Side-chain swaps in a nanobody against a ChsH2 zinc ribbon protein

The target is a ChsH2 rubredoxin-like zinc ribbon domain-containing protein from Hyphomicrobiales: MTPGIPLSRCTGCGTGFFPHRLICPRCGEASWQTDRVEAGVVEQMTTVRYAAGRDRWEPRYIACVRTSEGQVINAGLEEPLPEQTAVRLFDRDGCPIARRALG

The starting binder is this nanobody: EVQLVESGGGLVQAGGSLRLSCAASGSSSSLLTMRWYRQAPGKQRELVASIKSSGRTFYVDSVKGRFTISRDNAENTLYLQMNSLKPEDTAVYYCWDVYLGERLREYWGQGTQVTVSS

Backbone model:
């Protein structure tokens, strides 16, 4: 599991975007570097119930997270978290995961 | 609460060097990302460089190869070594930090003036 989730950072002005853009909306340059955003806050959380492929249901927790760069993403949670909880962000095989910052 | 205090600005001739410092004080410091921003007269504040707690850095193209960002985690101090200064580097330079406690909070320094004469 890798700290941070990927975003595209314009090397002309330093602004980060998700999803990737061809031309930077802020400065008009087309030069990009992959960067990672590591922090955010929970804006909303929900529980999704589904069959886990075994003999029982396992709940899945999903949060709507506003990153420290201002993007809103969906991230998996290992536990329910209240709104406005500060979180660290991780990439698990392409899936965003959020964990409570204090913990 | 966190306070950021920049120092090291001044007047320098083109081609010269300056080293900026940003001391973070308060109950705790950032363990994630710190940044330098600058704002020239009549322009918007823009990112110059950033450094993560891992040591990974980012530089905008206009300063890459001339500026070096670094941090001393033990002293909670952020640095910007500025070499080969140009008149277009003239700006107020700001330190930026994010504190990740129960809530996410960002902090700005008051800024330090850098003036590069031709």
């Amino acid at each position: 599991m890798t700290p941070g989730i990927p975003l595209s950072r314009c090397t002309g002005c330093g602004t980060g975007f998700f999803p990737h853009r061809l031309i930077c909306p802020r400065c008009g340059e087309a030069s990009w570097q992959t960067d990672r955003v590591e922090a955010g806050v929970v804006e909303q959380m929900t529980t999704v119930r589904y069959a886990a492929g075994r003999d029982r249901w396992e709940p899945r927790y999903i949060a709507c997270v506003r990153t420290s760069e201002g993007q809103v993403i969906n991230a998996g949670l290992e536990e329910p978290l209240p709104e406005q909880t500060a979180v660290r962000l991780f990439d698990r095989d392409g899936c965003p995961i959020a964990r409570r910052a204090l913990g | 609460e966190v306070q950021l205090v920049e120092s090291g600005g001044g007047l320098v001739q083109a081609g010269g060097s300056l080293r900026l410092s940003c001391a973070a004080s308060g109950s705790s410091s950032s363990l994630l990302t710190m940044r330098w921003y600058r704002q020239a007269p009549g322009k918007q504040r823009e990112l110059v460089a950033s450094i993560k707690s891992s040591g990974r850095t980012f530089y905008v193209d206009s300063v890459k190869g001339r500026f070096t960002i670094s941090r001393d985690n033990a002293e909670n101090t952020l640095y910007l070594q500025m070499n080969s200064l140009k008149p277009e580097d003239t700006a107020v330079y700001y330190c930026w930090d994010v504190y990740l406690g129960e809530r996410l909070r960002e902090y700005w320094g008051q800024g330090t003036q850098v003036t590069v004469s031709s």

The site spans strands and loops of the target. The binder's framework and CDR2 meet the region around target Thr11, Gly14 and Asp35, CDR1 faces target Glu69, and CDR3 lies across target Ala39, Ala86 and Arg88. Both chains are numbered sequentially, without an antibody numbering scheme.

All structures and outcomes here are computed from models of the interface, and none is measured. Each mutant is made from, and compared with, the best design so far, called the parent sequence.

1. Leu100Tyr and Gly101Arg alter CDR3, where the leucine rests on target Ala39 and Arg88 and the glycine grazes target Ala86, Ala101 and Leu102. The mutant is expected to reduce affinity and is set aside. Tyr100 leans on target Ala86 in place of the leucine's partners, and Arg101 only brushes that same alanine. The ring may be too bulky for the leucine's niche, though either swap could be responsible.

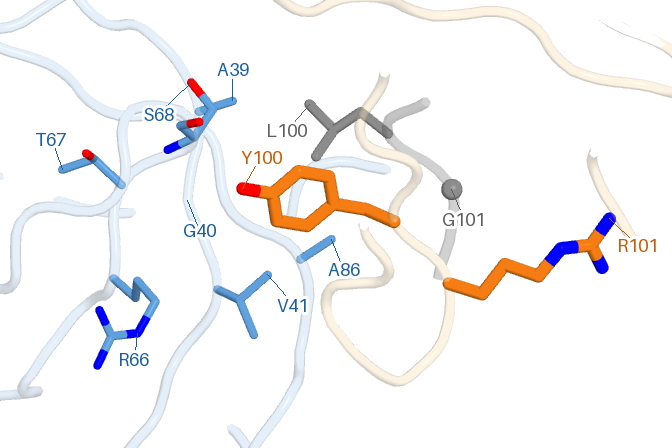
Leu100Tyr and Gly101Arg near target Ala39, Ser68 and Ala86, with old side chains in gray, new ones in orange and target residues in blue. Throughout, dashed lines are the polar contacts of just the one model drawn; the discussion ignores those that don't recur across predictions.

2. Leu32Val shortens a CDR1 residue that skims target Glu38, Ala39 and Arg88, while Phe58Trp enlarges a CDR2 ring seated against target Arg9, Thr11, Gly14 and Gln33. A large drop in affinity is expected, so the parent sequence stands. No reliable binding arrangement emerges. Phe58 has the closer contacts to lose, which makes its replacement the likelier cause.

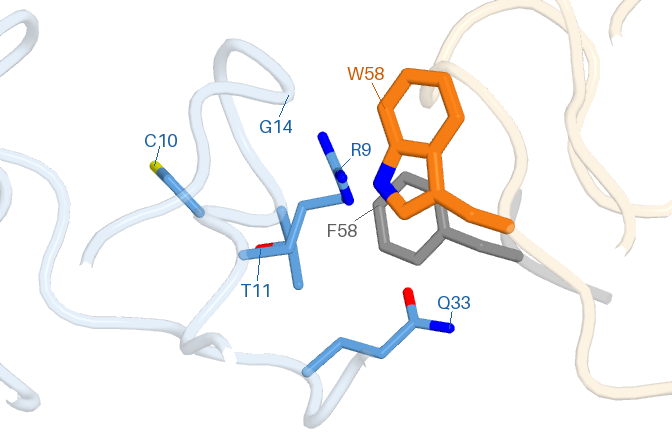
Phe58Trp among target Arg9, Thr11, Gly14 and Gln33.

3. Gly101Ala adds a methyl group to the lightly engaged glycine, and Glu102Leu replaces a residue that lies against target Leu102 and shares a backbone hydrogen bond with target Ala86. Affinity is expected to stay about level, and neither swap is kept. The binder shifts, bringing its new leucine onto target Ala39, Gly40, Val41 and Ser68. Binder Thr33 and Lys52 gain contact with target Glu38, but binder Leu100 and Leu104 leave target Ala39, so gains and losses plausibly cancel.

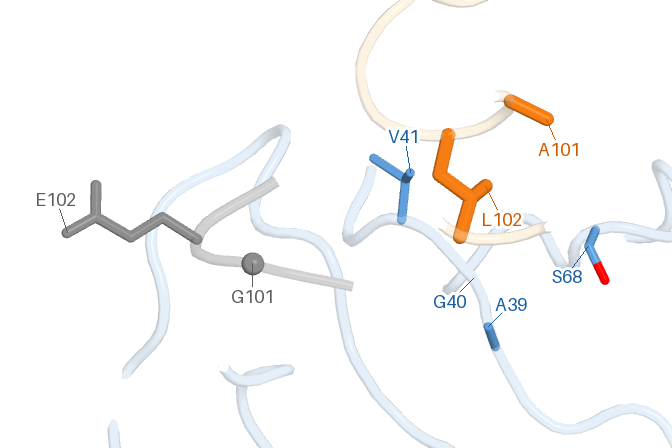
Glu102Leu and Gly101Ala by target Ala39, Gly40, Val41 and Ser68, with the old binder laid onto the new pose.

4. Leu32Met changes the leucine near target Glu38, Ala39 and Arg88, and Leu104Pro changes a CDR3 leucine that covers target Ala39 and Gly40. This pair is expected to reduce affinity sharply and is discarded. The model cannot place the binder with confidence. Proline restricts the backbone and may distort CDR3, although the methionine could also contribute.

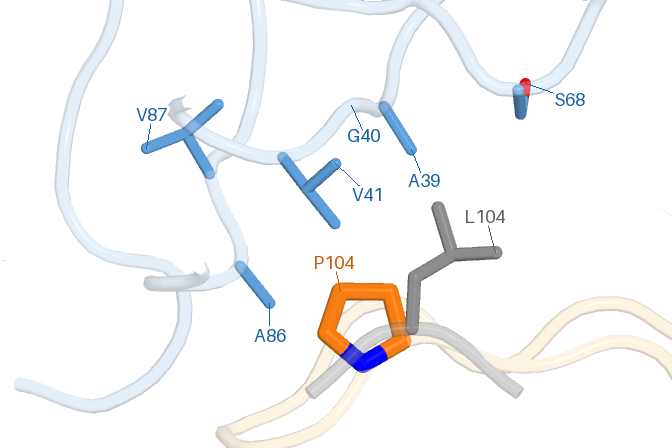
Leu104Pro near target Ala39, Gly40 and Val41, with the mutant overlaid on the parent's pose.

5. Ser30Asp puts a charge at a CDR1 position with no lasting target contact, and Leu32Ile reshapes the leucine that skims target Glu38, Ala39 and Arg88. The mutant is expected to enhance affinity and becomes the parent sequence. Asp30 finds no steady partner, Ile32 just reaches target Ala39, and binder Leu104 loses its packing on that alanine. These contacts do not explain the gain.

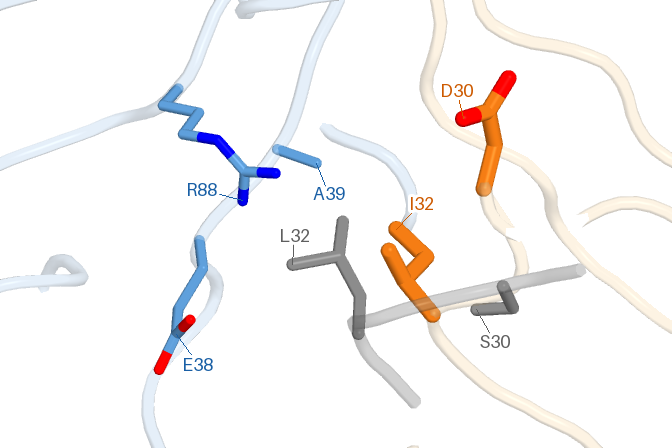
Leu32Ile and Ser30Asp with target Glu38, Ala39 and Arg88.

6. Leu100Ile and Arg103Lys are conservative CDR3 swaps. In the new parent sequence, the leucine sits against target Ala39, Arg88 and Ala101, while the arginine grazes target Gln84 and Ala86. Little change in affinity is expected, and the parent is retained. Ile100 trades target Ala39 for Ala86, Lys103 stays peripheral, and binder Asp30 gains a salt bridge to target Arg88. Similar side chains seem to do similar work, and the added salt bridge brings no evident net benefit.

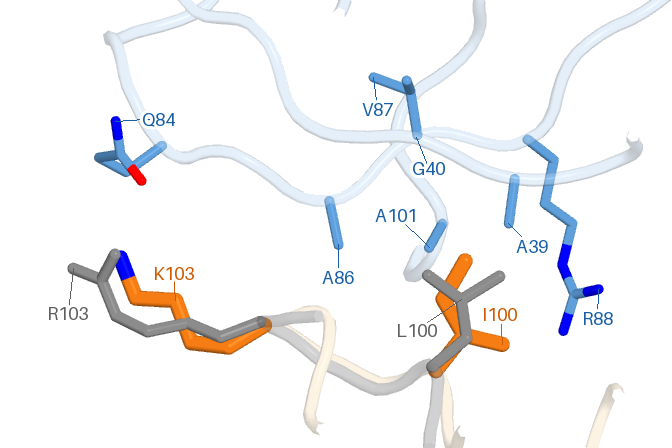
Leu100Ile and Arg103Lys beside target Gln84, Ala86, Arg88 and Ala101.

7. Thr57Glu adds a negative charge where CDR2 brushes target Gln33, and Glu102Gln removes one where CDR3 now only skims target Ala86. The swaps are expected to leave affinity essentially unchanged and are not carried forward. Both contacts remain faint, with Gln102 also grazing target Leu102. Neither side chain appears engaged enough for these changes to matter.

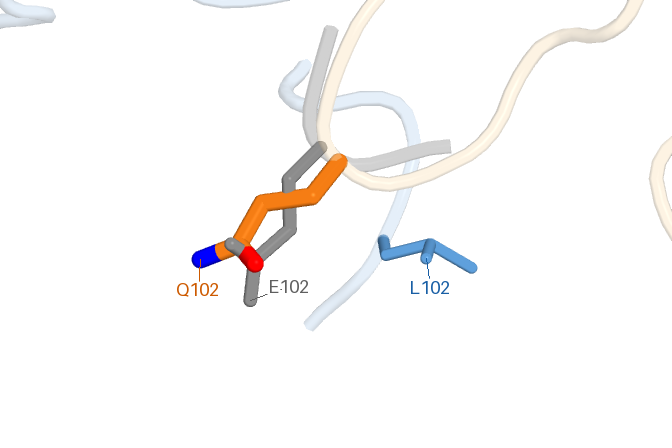
The binder's Glu102Gln swap next to target Leu102.

8. Arg35Tyr replaces a CDR1 arginine that forms a salt bridge with target Glu69 but lies near the like charge of target Arg9. Phe58Gln removes the ring lying on target Arg9, Thr11, Gly14 and Gln33. Together they are expected to reduce affinity greatly, and both are dropped. The complex has no dependable predicted structure, perhaps because a salt bridge and a broad packing surface disappear at once.

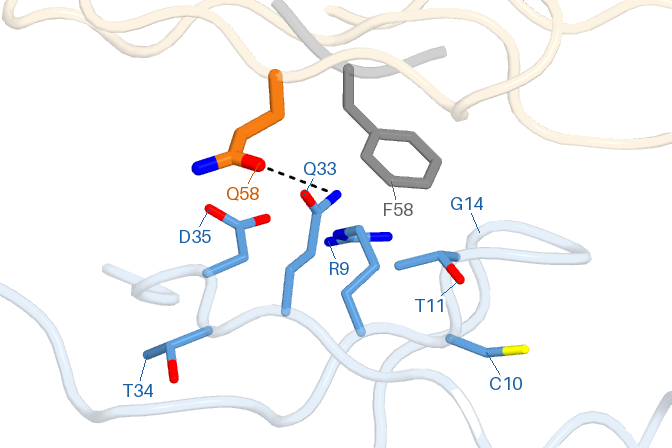
Phe58Gln facing target Arg9, Thr11, Gly14 and Gln33.

9. Arg35Phe exchanges the partner of target Glu69 for a nonpolar ring, while Gly101Glu adds an acid where the glycine lightly meets target Ala86 and Ala101. Expected affinity falls steeply, leaving the parent sequence in place. No trustworthy pose is found. Phenylalanine cannot donate a side-chain hydrogen bond to target Glu69, which is one plausible cause, and lost glycine flexibility is another.

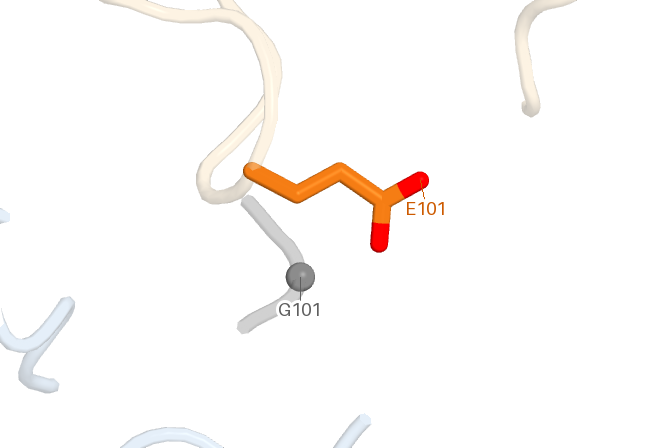
Gly101Glu with the mutant overlaid on the parent's pose and no target residue close enough to be drawn.

10. Arg35Asn puts a short amide in place of the arginine paired with target Glu69, and Leu100Arg replaces the leucine on target Ala39, Arg88 and Ala101. Here the expectation is much lower affinity, and the mutant is rejected. The binder's placement becomes uncertain. Asparagine may be too short to reach target Glu69, and Arg100 would bring positive charge toward target Arg88.

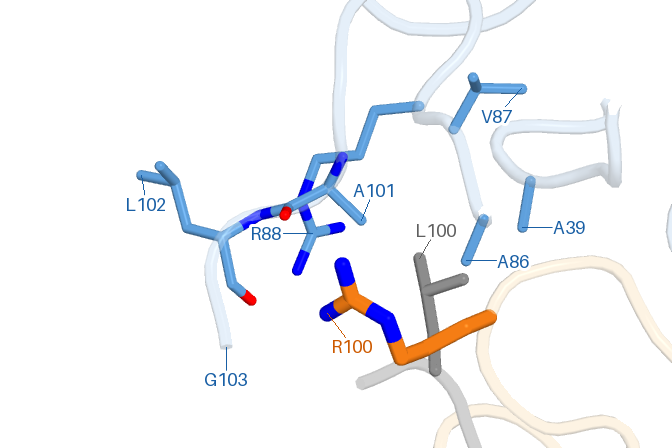
Leu100Arg near target Ala39, Arg88 and Ala101, with the mutant superimposed on the parent's pose.

11. Leu100Ile returns, now with Arg103Pro, altering the leucine on target Ala39, Arg88 and Ala101 and the arginine that grazes target Gln84 and Ala86. The combination is expected to reduce affinity and is not kept. Ile100 settles on target Ala39 and Ser68, Pro103 brushes target Gln84, and binder Glu102 packs against target Gln84 and Thr85. Since Ile100 is tolerated alongside Lys103 in mutant 6, the proline is the likely cause, perhaps by reshaping the loop.

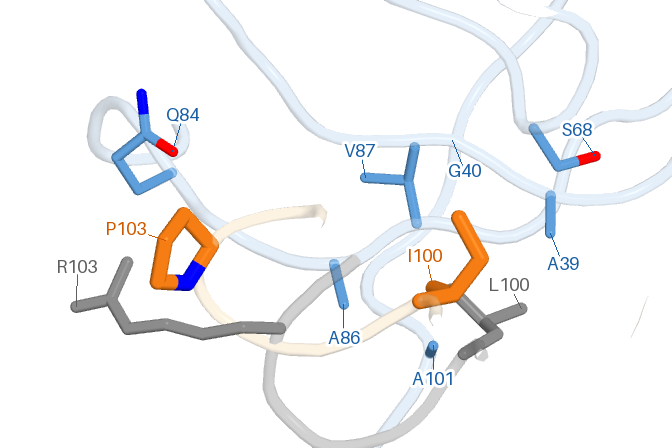
Leu100Ile and Arg103Pro with target Ala39, Ser68 and Gln84.

12. Arg35Leu makes the residue facing target Glu69 and Arg9 aliphatic, and Leu100Ile again modifies the contact with target Ala39, Arg88 and Ala101. A severe loss of affinity is expected, so the parent sequence carries on. The model offers no convincing complex. Both earlier Ile100 mutants keep a defined pose, which points to Leu35, probably because it deprives target Glu69 of a polar partner.

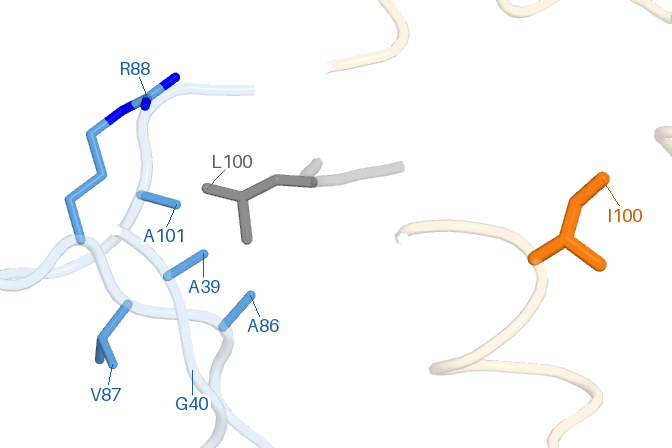
Leu100Ile by target Ala39, Ala86 and Arg88, with the mutant laid onto the parent's pose.

13. Lys52Arg changes a CDR2 lysine that forms a salt bridge with target Asp35 and a hydrogen bond to the backbone of target Arg36. Val98Thr changes a CDR3 residue with no persistent target contact. Affinity is expected to hold about steady, and the swaps are left behind. Arg52 reproduces the lysine's interactions and Thr98 stays unengaged, suggesting that either basic residue serves at position 52. Nearby, binder Thr57 gains a hydrogen bond to target Gln33 as binder Arg56 loses its bond to target Thr34.

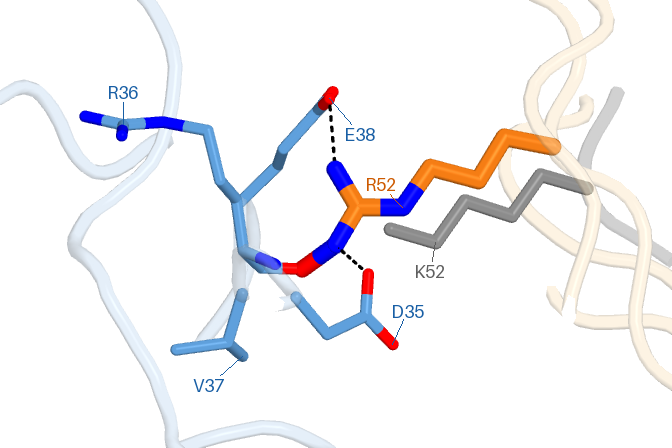
Lys52Arg alongside target Asp35 and Arg36.

14. Arg56Ile replaces a CDR2 arginine that hydrogen-bonds to the backbone of target Thr34, and Phe58Trp enlarges the ring on target Arg9, Thr11, Gly14 and Gln33. This mutant is expected to reduce affinity substantially and is discarded. Trp58 keeps the same neighbors, but Ile56 merely grazes target Asp35, and binder Val60 comes away from target Cys13. A salt bridge from binder Asp30 to target Arg88 does not compensate. Mutant 13 loses the Thr34 bond at little cost, so the larger ring is the stronger suspect.

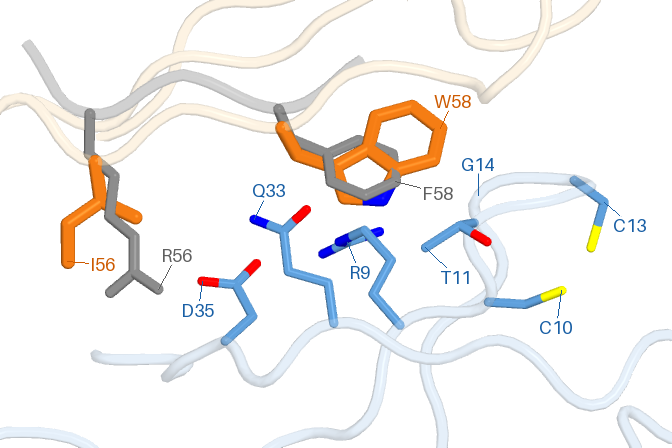
Phe58Trp and Arg56Ile amid target Arg9, Cys13, Gln33 and Asp35.

15. Leu100Val trims the side chain on target Ala39, Arg88 and Ala101, and Arg103Leu removes the charge near target Gln84 and Ala86. No appreciable change in affinity is expected, and the parent sequence stays. Val100 still rests on target Ala39 and Arg88, while Leu103 skims target Ala86. A smaller aliphatic residue apparently suffices at position 100, and the charge at 103 looks dispensable.

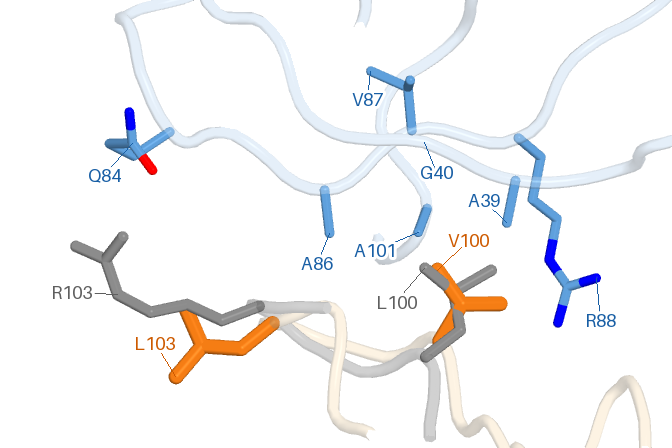
Leu100Val and Arg103Leu near target Ala39, Ala86 and Arg88.

16. Phe58Tyr adds a hydroxyl to the ring against target Arg9, Thr11, Gly14 and Gln33, and Glu102Arg reverses a charge that lightly meets target Ala86. The pair is expected to reduce affinity markedly and is not adopted. Tyr58 keeps target Gln33 and hydrogen-bonds to target Asp35, but gives up the ring's other partners, while Arg102 remains marginal. The new bond probably fails to repay the lost packing, although the charge reversal may share the blame.

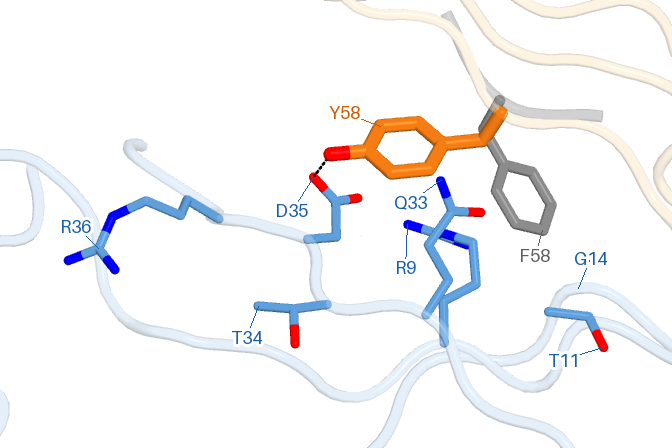
Phe58Tyr with target Arg9, Thr11, Gln33 and Asp35.

17. Arg35Gln puts a neutral amide in place of the arginine near target Glu69 and Arg9, and Arg103Thr shortens the residue grazing target Gln84 and Ala86. These swaps are expected to enhance affinity, and both are kept. Gln35 hydrogen-bonds to target Glu69, and Thr103 to the backbone of target Gln84. Binder Thr33 also engages target Glu69 and binder Ile32 meets target Ser68, although binder Arg56 and Leu100 release target Thr34 and Arg88, respectively. Glutamine plausibly satisfies the glutamate without repelling target Arg9, but its share of the gain cannot be separated from the threonine's.

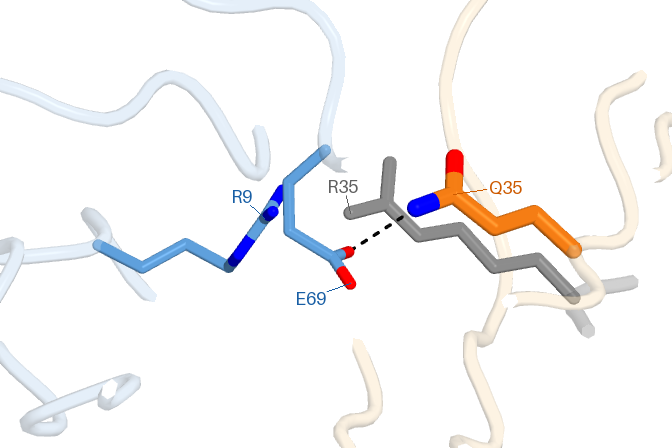
Arg35Gln with target Arg9 and Glu69.

Mutant 17 is the best design overall. It carries Ser30Asp, Leu32Ile, Arg35Gln and Arg103Thr, has a confidently modelled interface, and is expected to bind more tightly than the starting nanobody.

Its sequence is: EVQLVESGGGLVQAGGSLRLSCAASGSSSDLITMQWYRQAPGKQRELVASIKSSGRTFYVDSVKGRFTISRDNAENTLYLQMNSLKPEDTAVYYCWDVYLGETLREYWGQGTQVTVSS

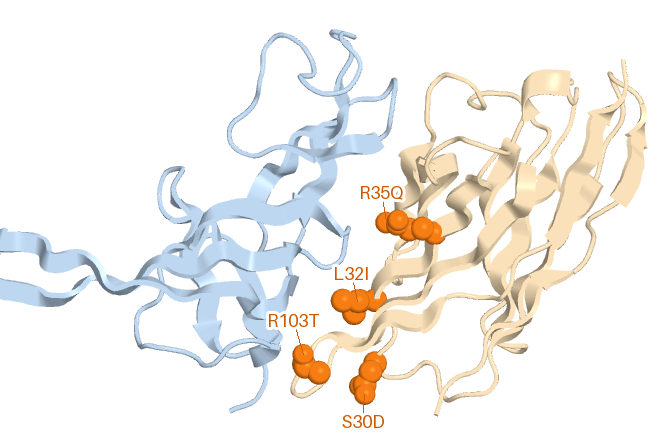
The whole final complex, with the target in pale blue, the binder in pale orange and side chains that differ from the start as orange spheres.

Against this target, the predictions favor phenylalanine at binder position 58, covering target Arg9, Thr11, Gly14 and Gln33. Every mutant with tryptophan, tyrosine or glutamine there fares far worse, though each also carries a second swap. Binder Leu47, Val60 and Asp61 hold the same stretch of the target, from Thr11 to Gly14, and either lysine or arginine at binder position 52 pairs with target Asp35.

At binder position 35, the models prefer a long hydrogen-bond donor that reaches target Glu69. Arginine serves, and glutamine appears in the best design, where binder Thr33, Ser50 and Lys52 also bond to that glutamate. Mutants with an aromatic ring, leucine or the shorter asparagine at this position all lose a reliable pose.

In CDR3, the predictions favor a modest aliphatic side chain at position 100, near target Ala39, and retaining leucine at 104, over target Gly40 and Val41. Position 103 accepts several side chains, with threonine adding a bond to the backbone of target Gln84. The paired swaps argue against tyrosine or arginine at 100, charged residues at 101, and proline at 103 or 104.